Shaping a minibinder against a Sphingomonadales DUF306 protein

The target is a DUF306 domain-containing protein from Sphingomonadales.

Target sequence: MRTALSLFAFFALSACAGSGIPRIGLGDFSALNVNGAPVTGDRPLTLRLEKEGRASGHGGCNSFSTSYTLESGERITFGPIASTRMACAPEVMEQETRYFAILSAAESYSVYGSGSLSIIAADGRAIRFRR

Starting binder, 76 residues: MERRILTAILSFRNKRGEWVPVPVEIELLNGAEVTAEEAFELVKSDPDYAGFLEDTLGVDLSSYIPDFEKVKIRSA

Backbone model:
């Protein structure tokens, strides 16, 4: 009596999905809102992520430069901000102040879809971007 | 946010070909520091600030030469 056992080898390739590559890519983003407030003024709010941890953009009135650091777990922080010092309408200046304050306090990001980004401050304030 | 104001004095040519010193102001948040060259790159990349320097002050932004730059950096 010989019973032939068919061994189905379950080849479970555990794909090591632990890529060290951040889901946030380089390039240009424009804000859709600042903590739920619609963007106002004549110029968009922008963020450019560049090589070597350099970031730059426009706060609605002034151009700015900073640095950024990415950490595992969708963490992002921004360094100190330098900006030009033009004067604009008060509501545009207030928006710029909020924009820079959220960037300065950022701790995490979320990426969803093919071009949506949120930058999220430790207190839960956020900027929503698109490419 | 902690805030300081830095003046970088940059040299450009005017429309008559004369070298003129131009103070540019940079806002420094949370201990930011910039060189004079970084201050120039910020100003050059900002269309409104660059336009003011060219149209109101009559300077040629392309004439900036770092080796001839005179820089005075101060706290606000």
């Amino acid at each position: 009596m010989r019973t032939a056992l068919s061994l189905f080898a379950f080849f479970a390739l555990s794909a090591c999905a632990g890529s060290g590559i951040p889901r946030i890519g380089l390039g240009d983003f424009s804000a859709l809102n600042v903590n739920g407030a619609p963007v106002t003024g004549d110029r968009p709010l922008t963020l450019r992520l560049e090589k070597e941890g350099r970031a730059s953009g426009h706060g609605g009135c002034n151009s700015f430069s900073t640095s950024y650091t990415l950490e595992s777990g969708e963490r992002i922080t921004f360094g100190p901000i330098a900006s030009t010092r033009m004067a604009c309408a008060p509501e545009v200046m207030e928006q710029e102040t909020r924009y820079f304050a959220i960037l300065s306090a950022a701790e995490s990001y979320s990426v969803y879809g093919s071009g949506s980004l949120s930058i999220i401050a430790a207190d839960g304030r956020a900027i929503r971007f698109r490419r | 946010m902690e805030r300081r104001i830095l003046t970088a004095i940059l040299s450009f040519r005017n429309k008559r070909g004369e070298w003129v010193p131009v103070p540019v102001e940079i806002e420094l948040l949370n201990g930011a520091e910039v060189t004079a060259e970084e201050a120039f790159e910020l100003v050059k990349s900002d269309p409104d600030y660059a336009g003011f320097l060219e149209d109101t002050l009559g300077v040629d932004l392309s004439s900036y030469i770092p080796d001839f730059e005179k820089v005075k950096i101060r706290s606000a």

The site on the target includes the strand segments I81 to S83 and S63 to S65, loop residues such as R43, T84, R85 and M86, and a helix carrying F100 and A101. All structures and effects on binding described here come from computation, not experiment. Each round changes the current lead, the best binder so far.

Round 1. What does E27->T + D46->N do to the starting binder?

Result: Predicted affinity increases, and this variant becomes the current lead. In the binder's second strand, T27 keeps the backbone hydrogen bond with target S83 and replaces a salt bridge to target R85 with a hydrogen bond. Binder loop residue 46 trades hydrogen bonds to target S63 for bonds to target T84 and the C61 backbone. Elsewhere, new backbone hydrogen bonds join binder E25 to target R85 and binder L42 to target S63. The neutral side chains may let the binder settle better, but neither change can be credited alone.

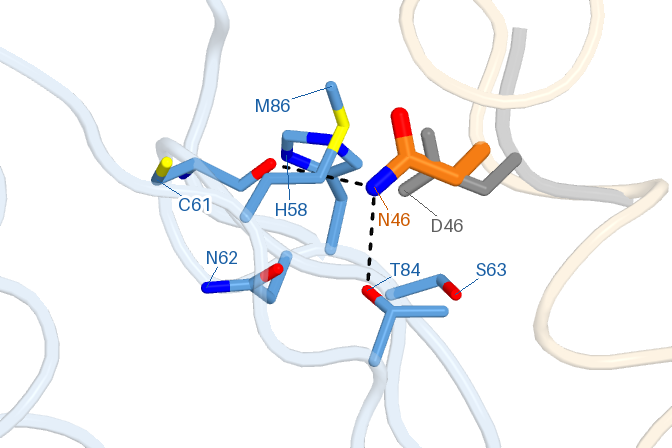
D46->N near target C61, S63 and T84, with the old side chain gray, the new one orange and target residues blue. In every panel, a dashed line is a polar contact in that particular model; only those that persist from model to model count as bonds in the text.

Round 2. How does L42->F, in the binder's first helix, fare?

Result: The modelled interaction gets much weaker, so leucine stays. Phenylalanine still lies against target F64, S65 and A82, but exchanges S83 for T84 and loses the backbone hydrogen bond to target S63. The rigid ring probably fits this surface less well than leucine.

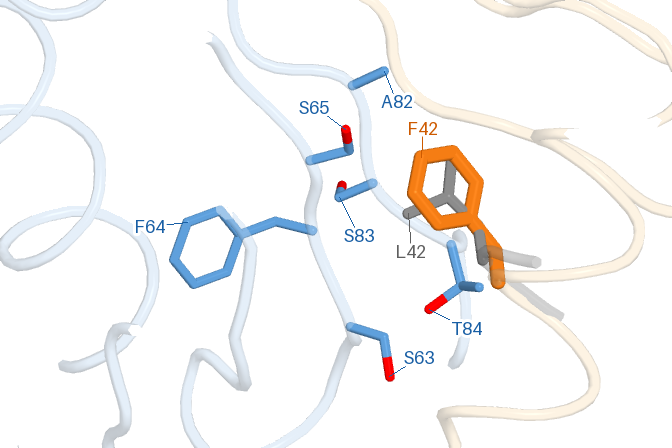
L42->F among target S63, F64, S65 and A82.

Round 3. What follows from R74->M in the third strand?

Result: Predicted affinity is about the same, and the change is dropped. Methionine removes a positive charge near target R85 and makes no lasting contact of its own. That repulsion apparently costs little.

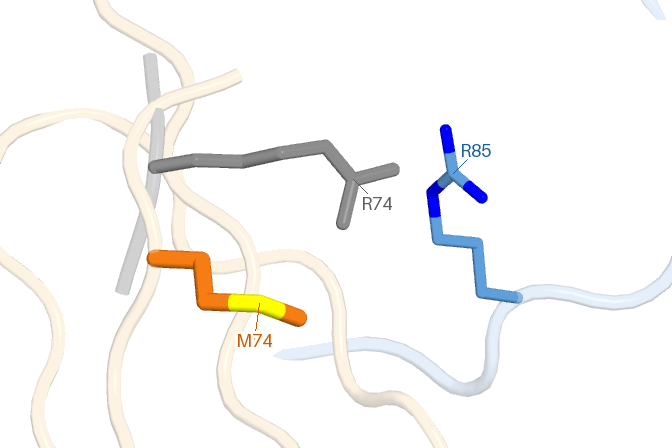
R74->M beside target R85.

Round 4. What is the effect of L29->V in the second strand?

Result: The modelled interaction holds roughly steady, and L29 remains. Valine preserves the backbone hydrogen bond and packing with target I81 but no longer reaches target F100, suggesting that this particular contact is dispensable.

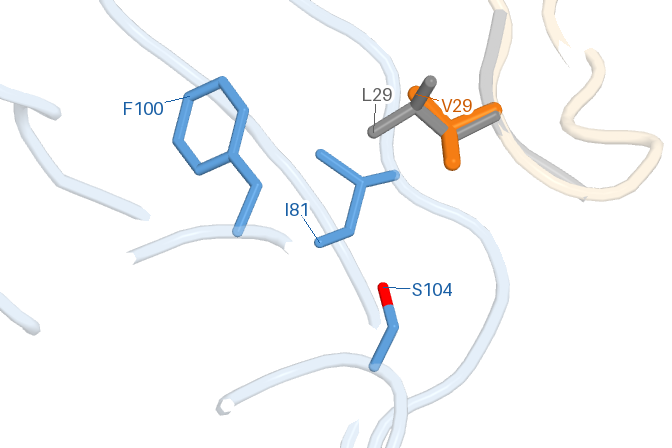
L29->V with target I81, F100 and S104.

Round 5. What about I26->F in the same strand?

Result: The modelled interaction gets stronger, and F26 joins T27 and N46 in the current lead. Isoleucine only grazes target A82, S83 and T84, and phenylalanine only grazes target S83, T84 and R85, so direct contacts do not explain the gain. Binder L28 now rests on target A82, which may mean that the ring adjusts how the strand sits.

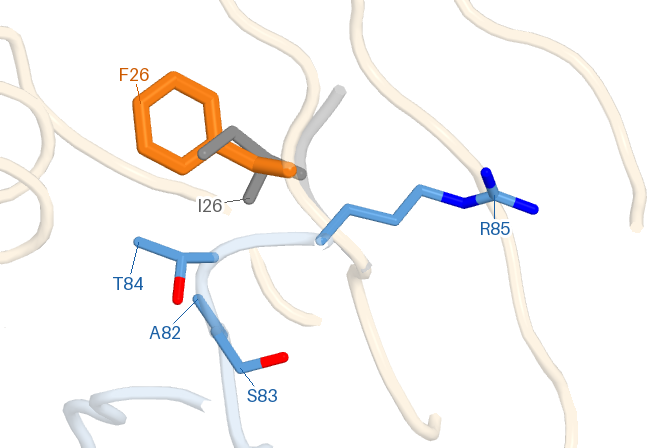
I26->F alongside target A82, S83, T84 and R85.

Round 6. How does the current lead respond to S45->A in the first helix?

Result: Predicted affinity hardly moves, so serine stays. Serine brushes target S63, while alanine brushes target H58 and S63. The hydroxyl seems to contribute little.

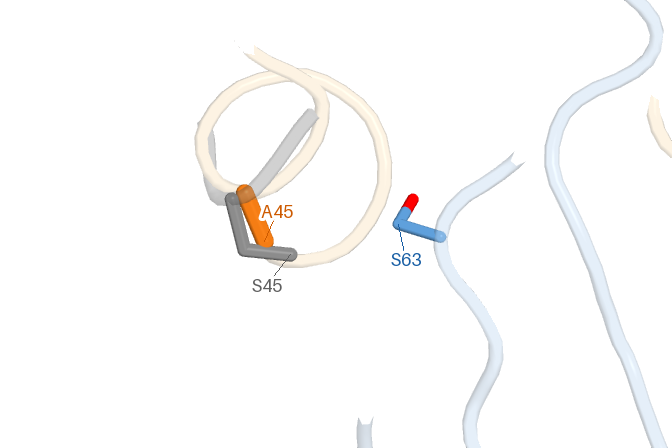
S45->A next to target S63.

Round 7. What happens with T27->E + L29->P?

Result: Predicted affinity decreases sharply, and the pair is rejected. The variant has no reliable placement on the target. In the current lead, these positions form backbone hydrogen bonds with target S83 and I81. Proline lacks an amide hydrogen and distorts strands, making it the likelier cause, although it is not tested alone.

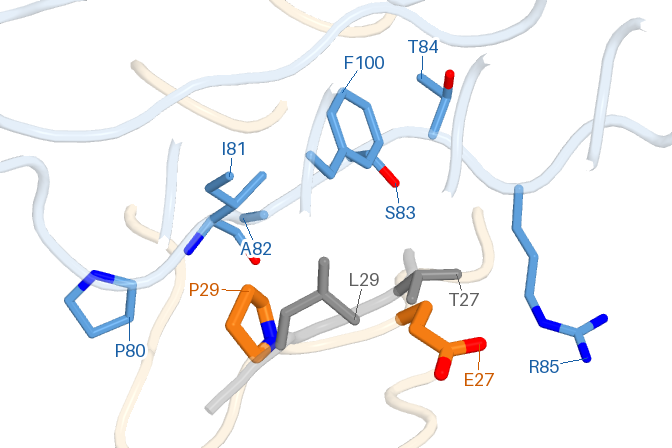
T27->E + L29->P laid onto the current lead's pose, near target I81, S83, R85 and F100.

Round 8. Where does L29->I leave the design?

Result: The modelled interaction is essentially unchanged, and the current lead stands. Isoleucine reproduces leucine's backbone bond with target I81 and its packing on target I81 and F100. Together with the valine result, this suggests that several aliphatic side chains serve here.

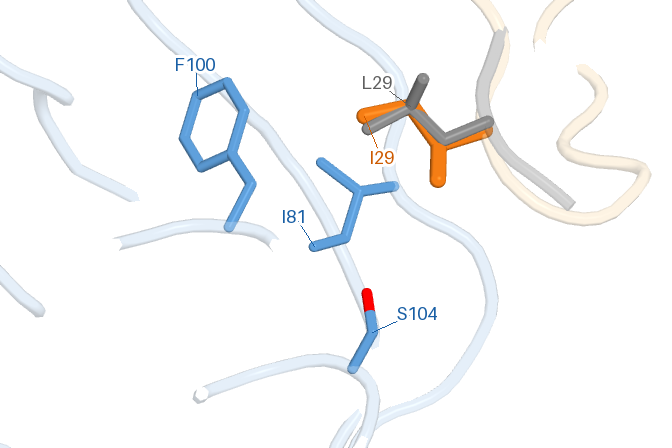
L29->I with target I81, F100 and S104.

Round 9. What comes of M1->F + L28->I?

Result: Predicted affinity decreases, and neither change is kept. The binder's terminal methionine lies on target F100 and A101, whereas phenylalanine finds no stable contact. At binder position 28, both side chains touch target A82. Losing the helix contact is a plausible cause, but isoleucine's different branching could also matter.

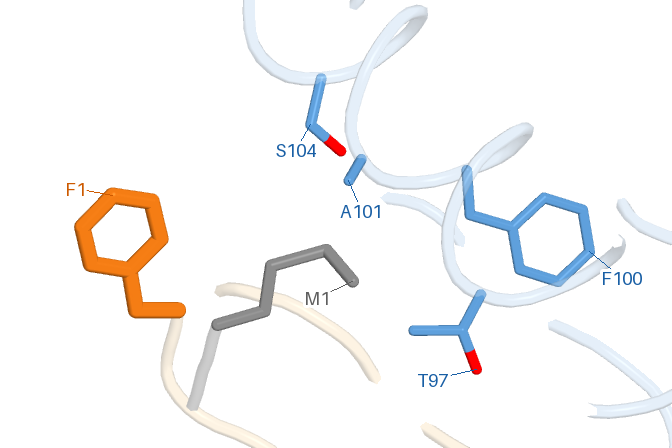
M1->F near target T97, F100, A101 and S104.

Round 10. How does L42->F fare now that the binder carries F26?

Result: Again the modelled interaction gets much weaker, and L42 is retained. The ring keeps target S83 this time and adds T84, but loses both the packing and the backbone hydrogen bond with target S63. Binder N46 also loses its bond to target T84. The extra bulk appears to disturb the nearby polar contacts.

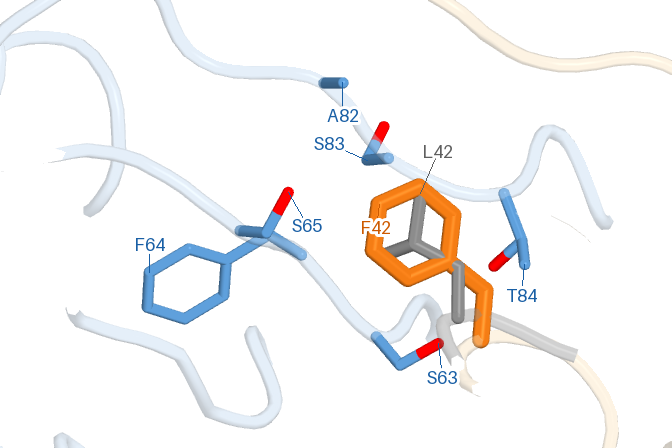
L42->F among target S63, F64, S83 and T84.

Round 11. What does D55->R do in the second helix?

Result: Predicted affinity stays about level, and the change is set aside. Neither side chain makes a persistent contact with the target, which probably explains why reversing the charge matters so little.

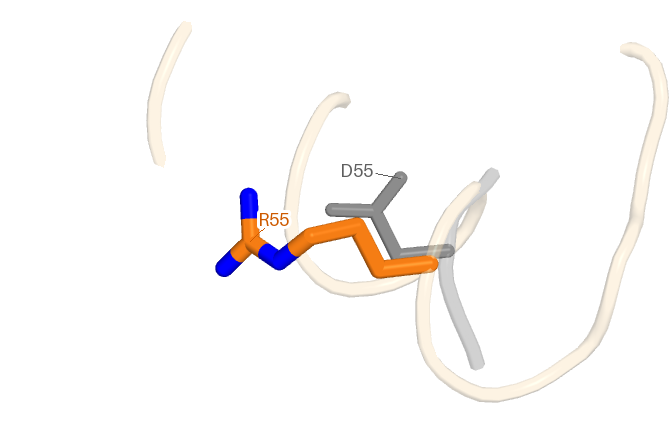
D55->R, with no target residue close enough to be drawn.

Round 12. What is the outcome of I5->V + F26->R?

Result: A large decrease in predicted affinity rules out this pair, and its bound arrangement is uncertain. In the current lead, I5 in the first strand leans on target R85, while F26 only skims the target. Valine may shorten that contact, and a charged arginine may upset the binder's own packing, but the effects cannot be separated.

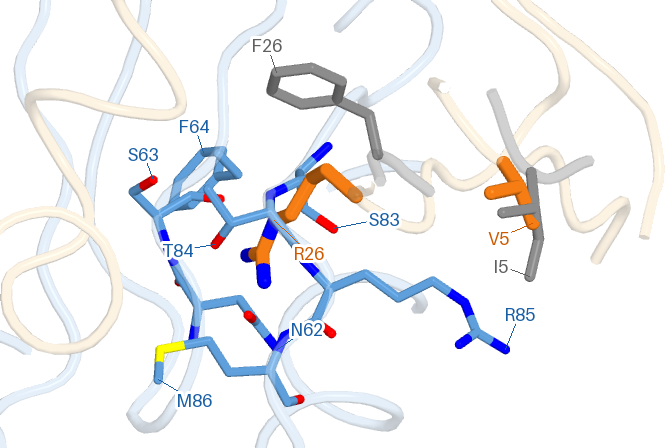
I5->V + F26->R laid onto the current lead's pose, near target S83, T84 and R85.

Round 13. How does S45->N compare with the current lead?

Result: There is no clear shift in predicted affinity, so S45 remains. Asparagine, like serine and alanine, makes only glancing contact with target S63, consistent with a tolerant position at the interface's edge.

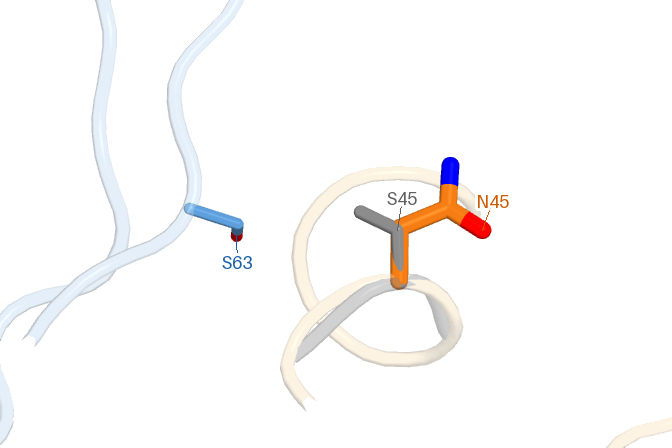
S45->N next to target S63.

Round 14. What follows from T27->E + N46->D?

Result: The modelled interaction gets weaker, and T27 and N46 stay. Binder E27 regains its salt bridge with target R85. Binder D46 bonds to target S63 and T84 but loses the target C61 backbone, perhaps because aspartate lacks asparagine's side-chain hydrogen bond donor. This reversal supports the neutral pair from round 1 without showing which member matters more, and it shows that an added salt bridge need not bring a net gain.

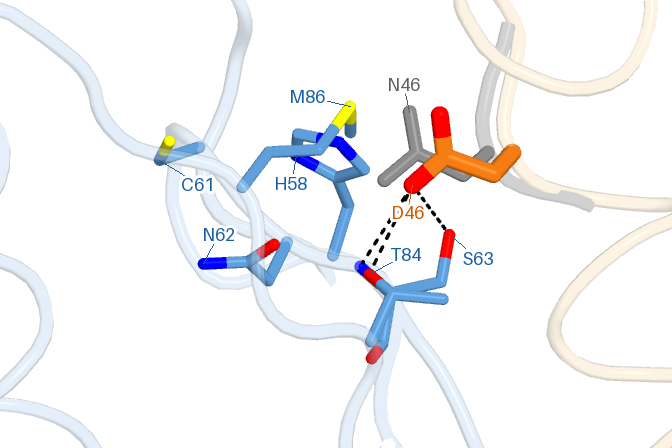
N46->D near target C61, S63 and T84.

Round 15. What happens with L28->Y in the second strand?

Result: Predicted affinity decreases steeply, so leucine is kept. Tyrosine spreads from target A82 onto P80 and I81, while binder A32 loses its packing on target I81 and binder L42 its packing on target S63. The larger ring may gain its contacts by displacing other parts of the binder.

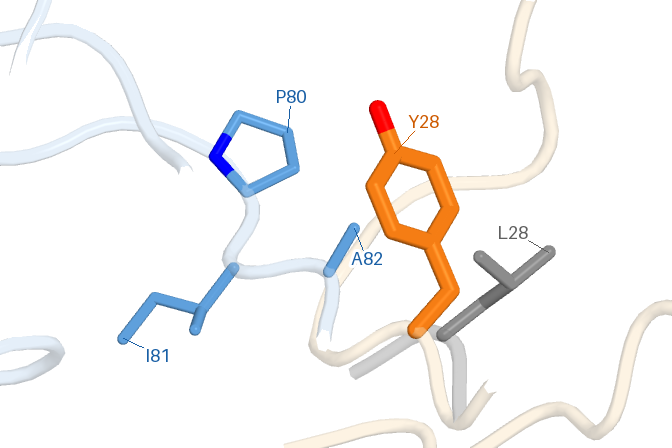
L28->Y against target P80, I81 and A82.

Round 16. How do L28->Y + L42->F behave together?

Result: The modelled interaction gets far weaker, and the current lead stands. No trustworthy bound arrangement emerges. Both leucines touch target A82 in the current lead, and each aromatic replacement is unfavorable alone, so crowding there is a reasonable inference.

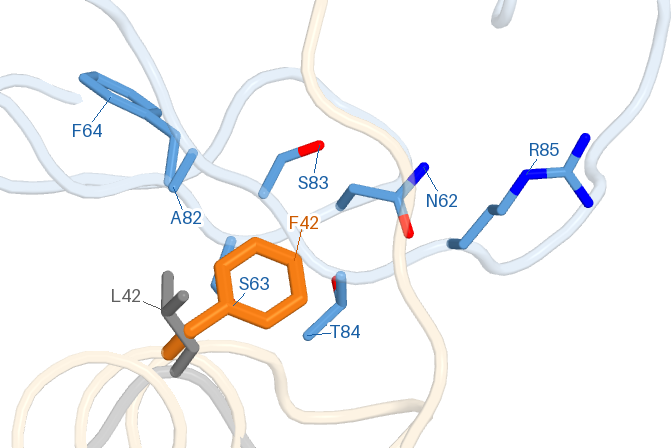
L42->F in the variant laid onto the current lead's pose, near target S63, F64, A82 and S83.

The best design overall is the round 5 variant, carrying I26->F + E27->T + D46->N. Its predicted affinity is far higher than the starting binder's, and its interface is modelled with confidence.

Final sequence: MERRILTAILSFRNKRGEWVPVPVEFTLLNGAEVTAEEAFELVKSNPDYAGFLEDTLGVDLSSYIPDFEKVKIRSA

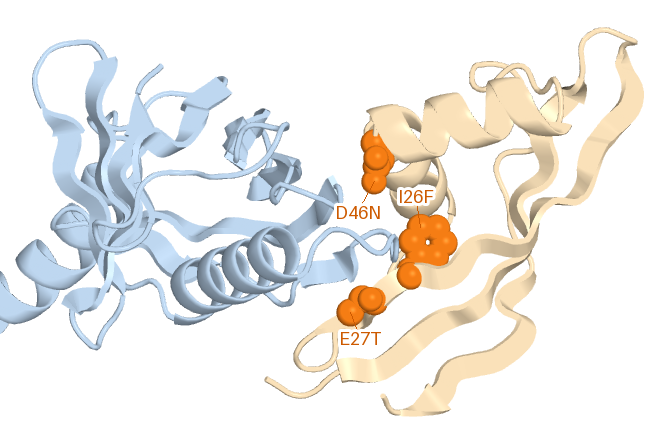
The whole final complex, with the target pale blue, the binder pale orange and the side chains from I26->F + E27->T + D46->N as orange spheres.

For this target, the predictions favor a binder strand that pairs with target S83 and I81 through the backbone at positions 27 and 29. On the binder, they favor phenylalanine at 26, the neutral pair T27 and N46, leucines at 28 and 42, and leucine, isoleucine or valine at 29. Around this center, binder M1 covers target F100 and A101, binder I5 and E25 meet target R85, binder D48 forms a salt bridge with target R43, and binder Y49 rests on target T84 and M86, though none of these is tested alone. Binder positions 45, 55 and 74 tolerate the substitutions tried. The predictions argue against aromatic bulk at 28 or 42 and, less certainly because they come in paired changes, against proline at 29, arginine at 26 and phenylalanine at 1.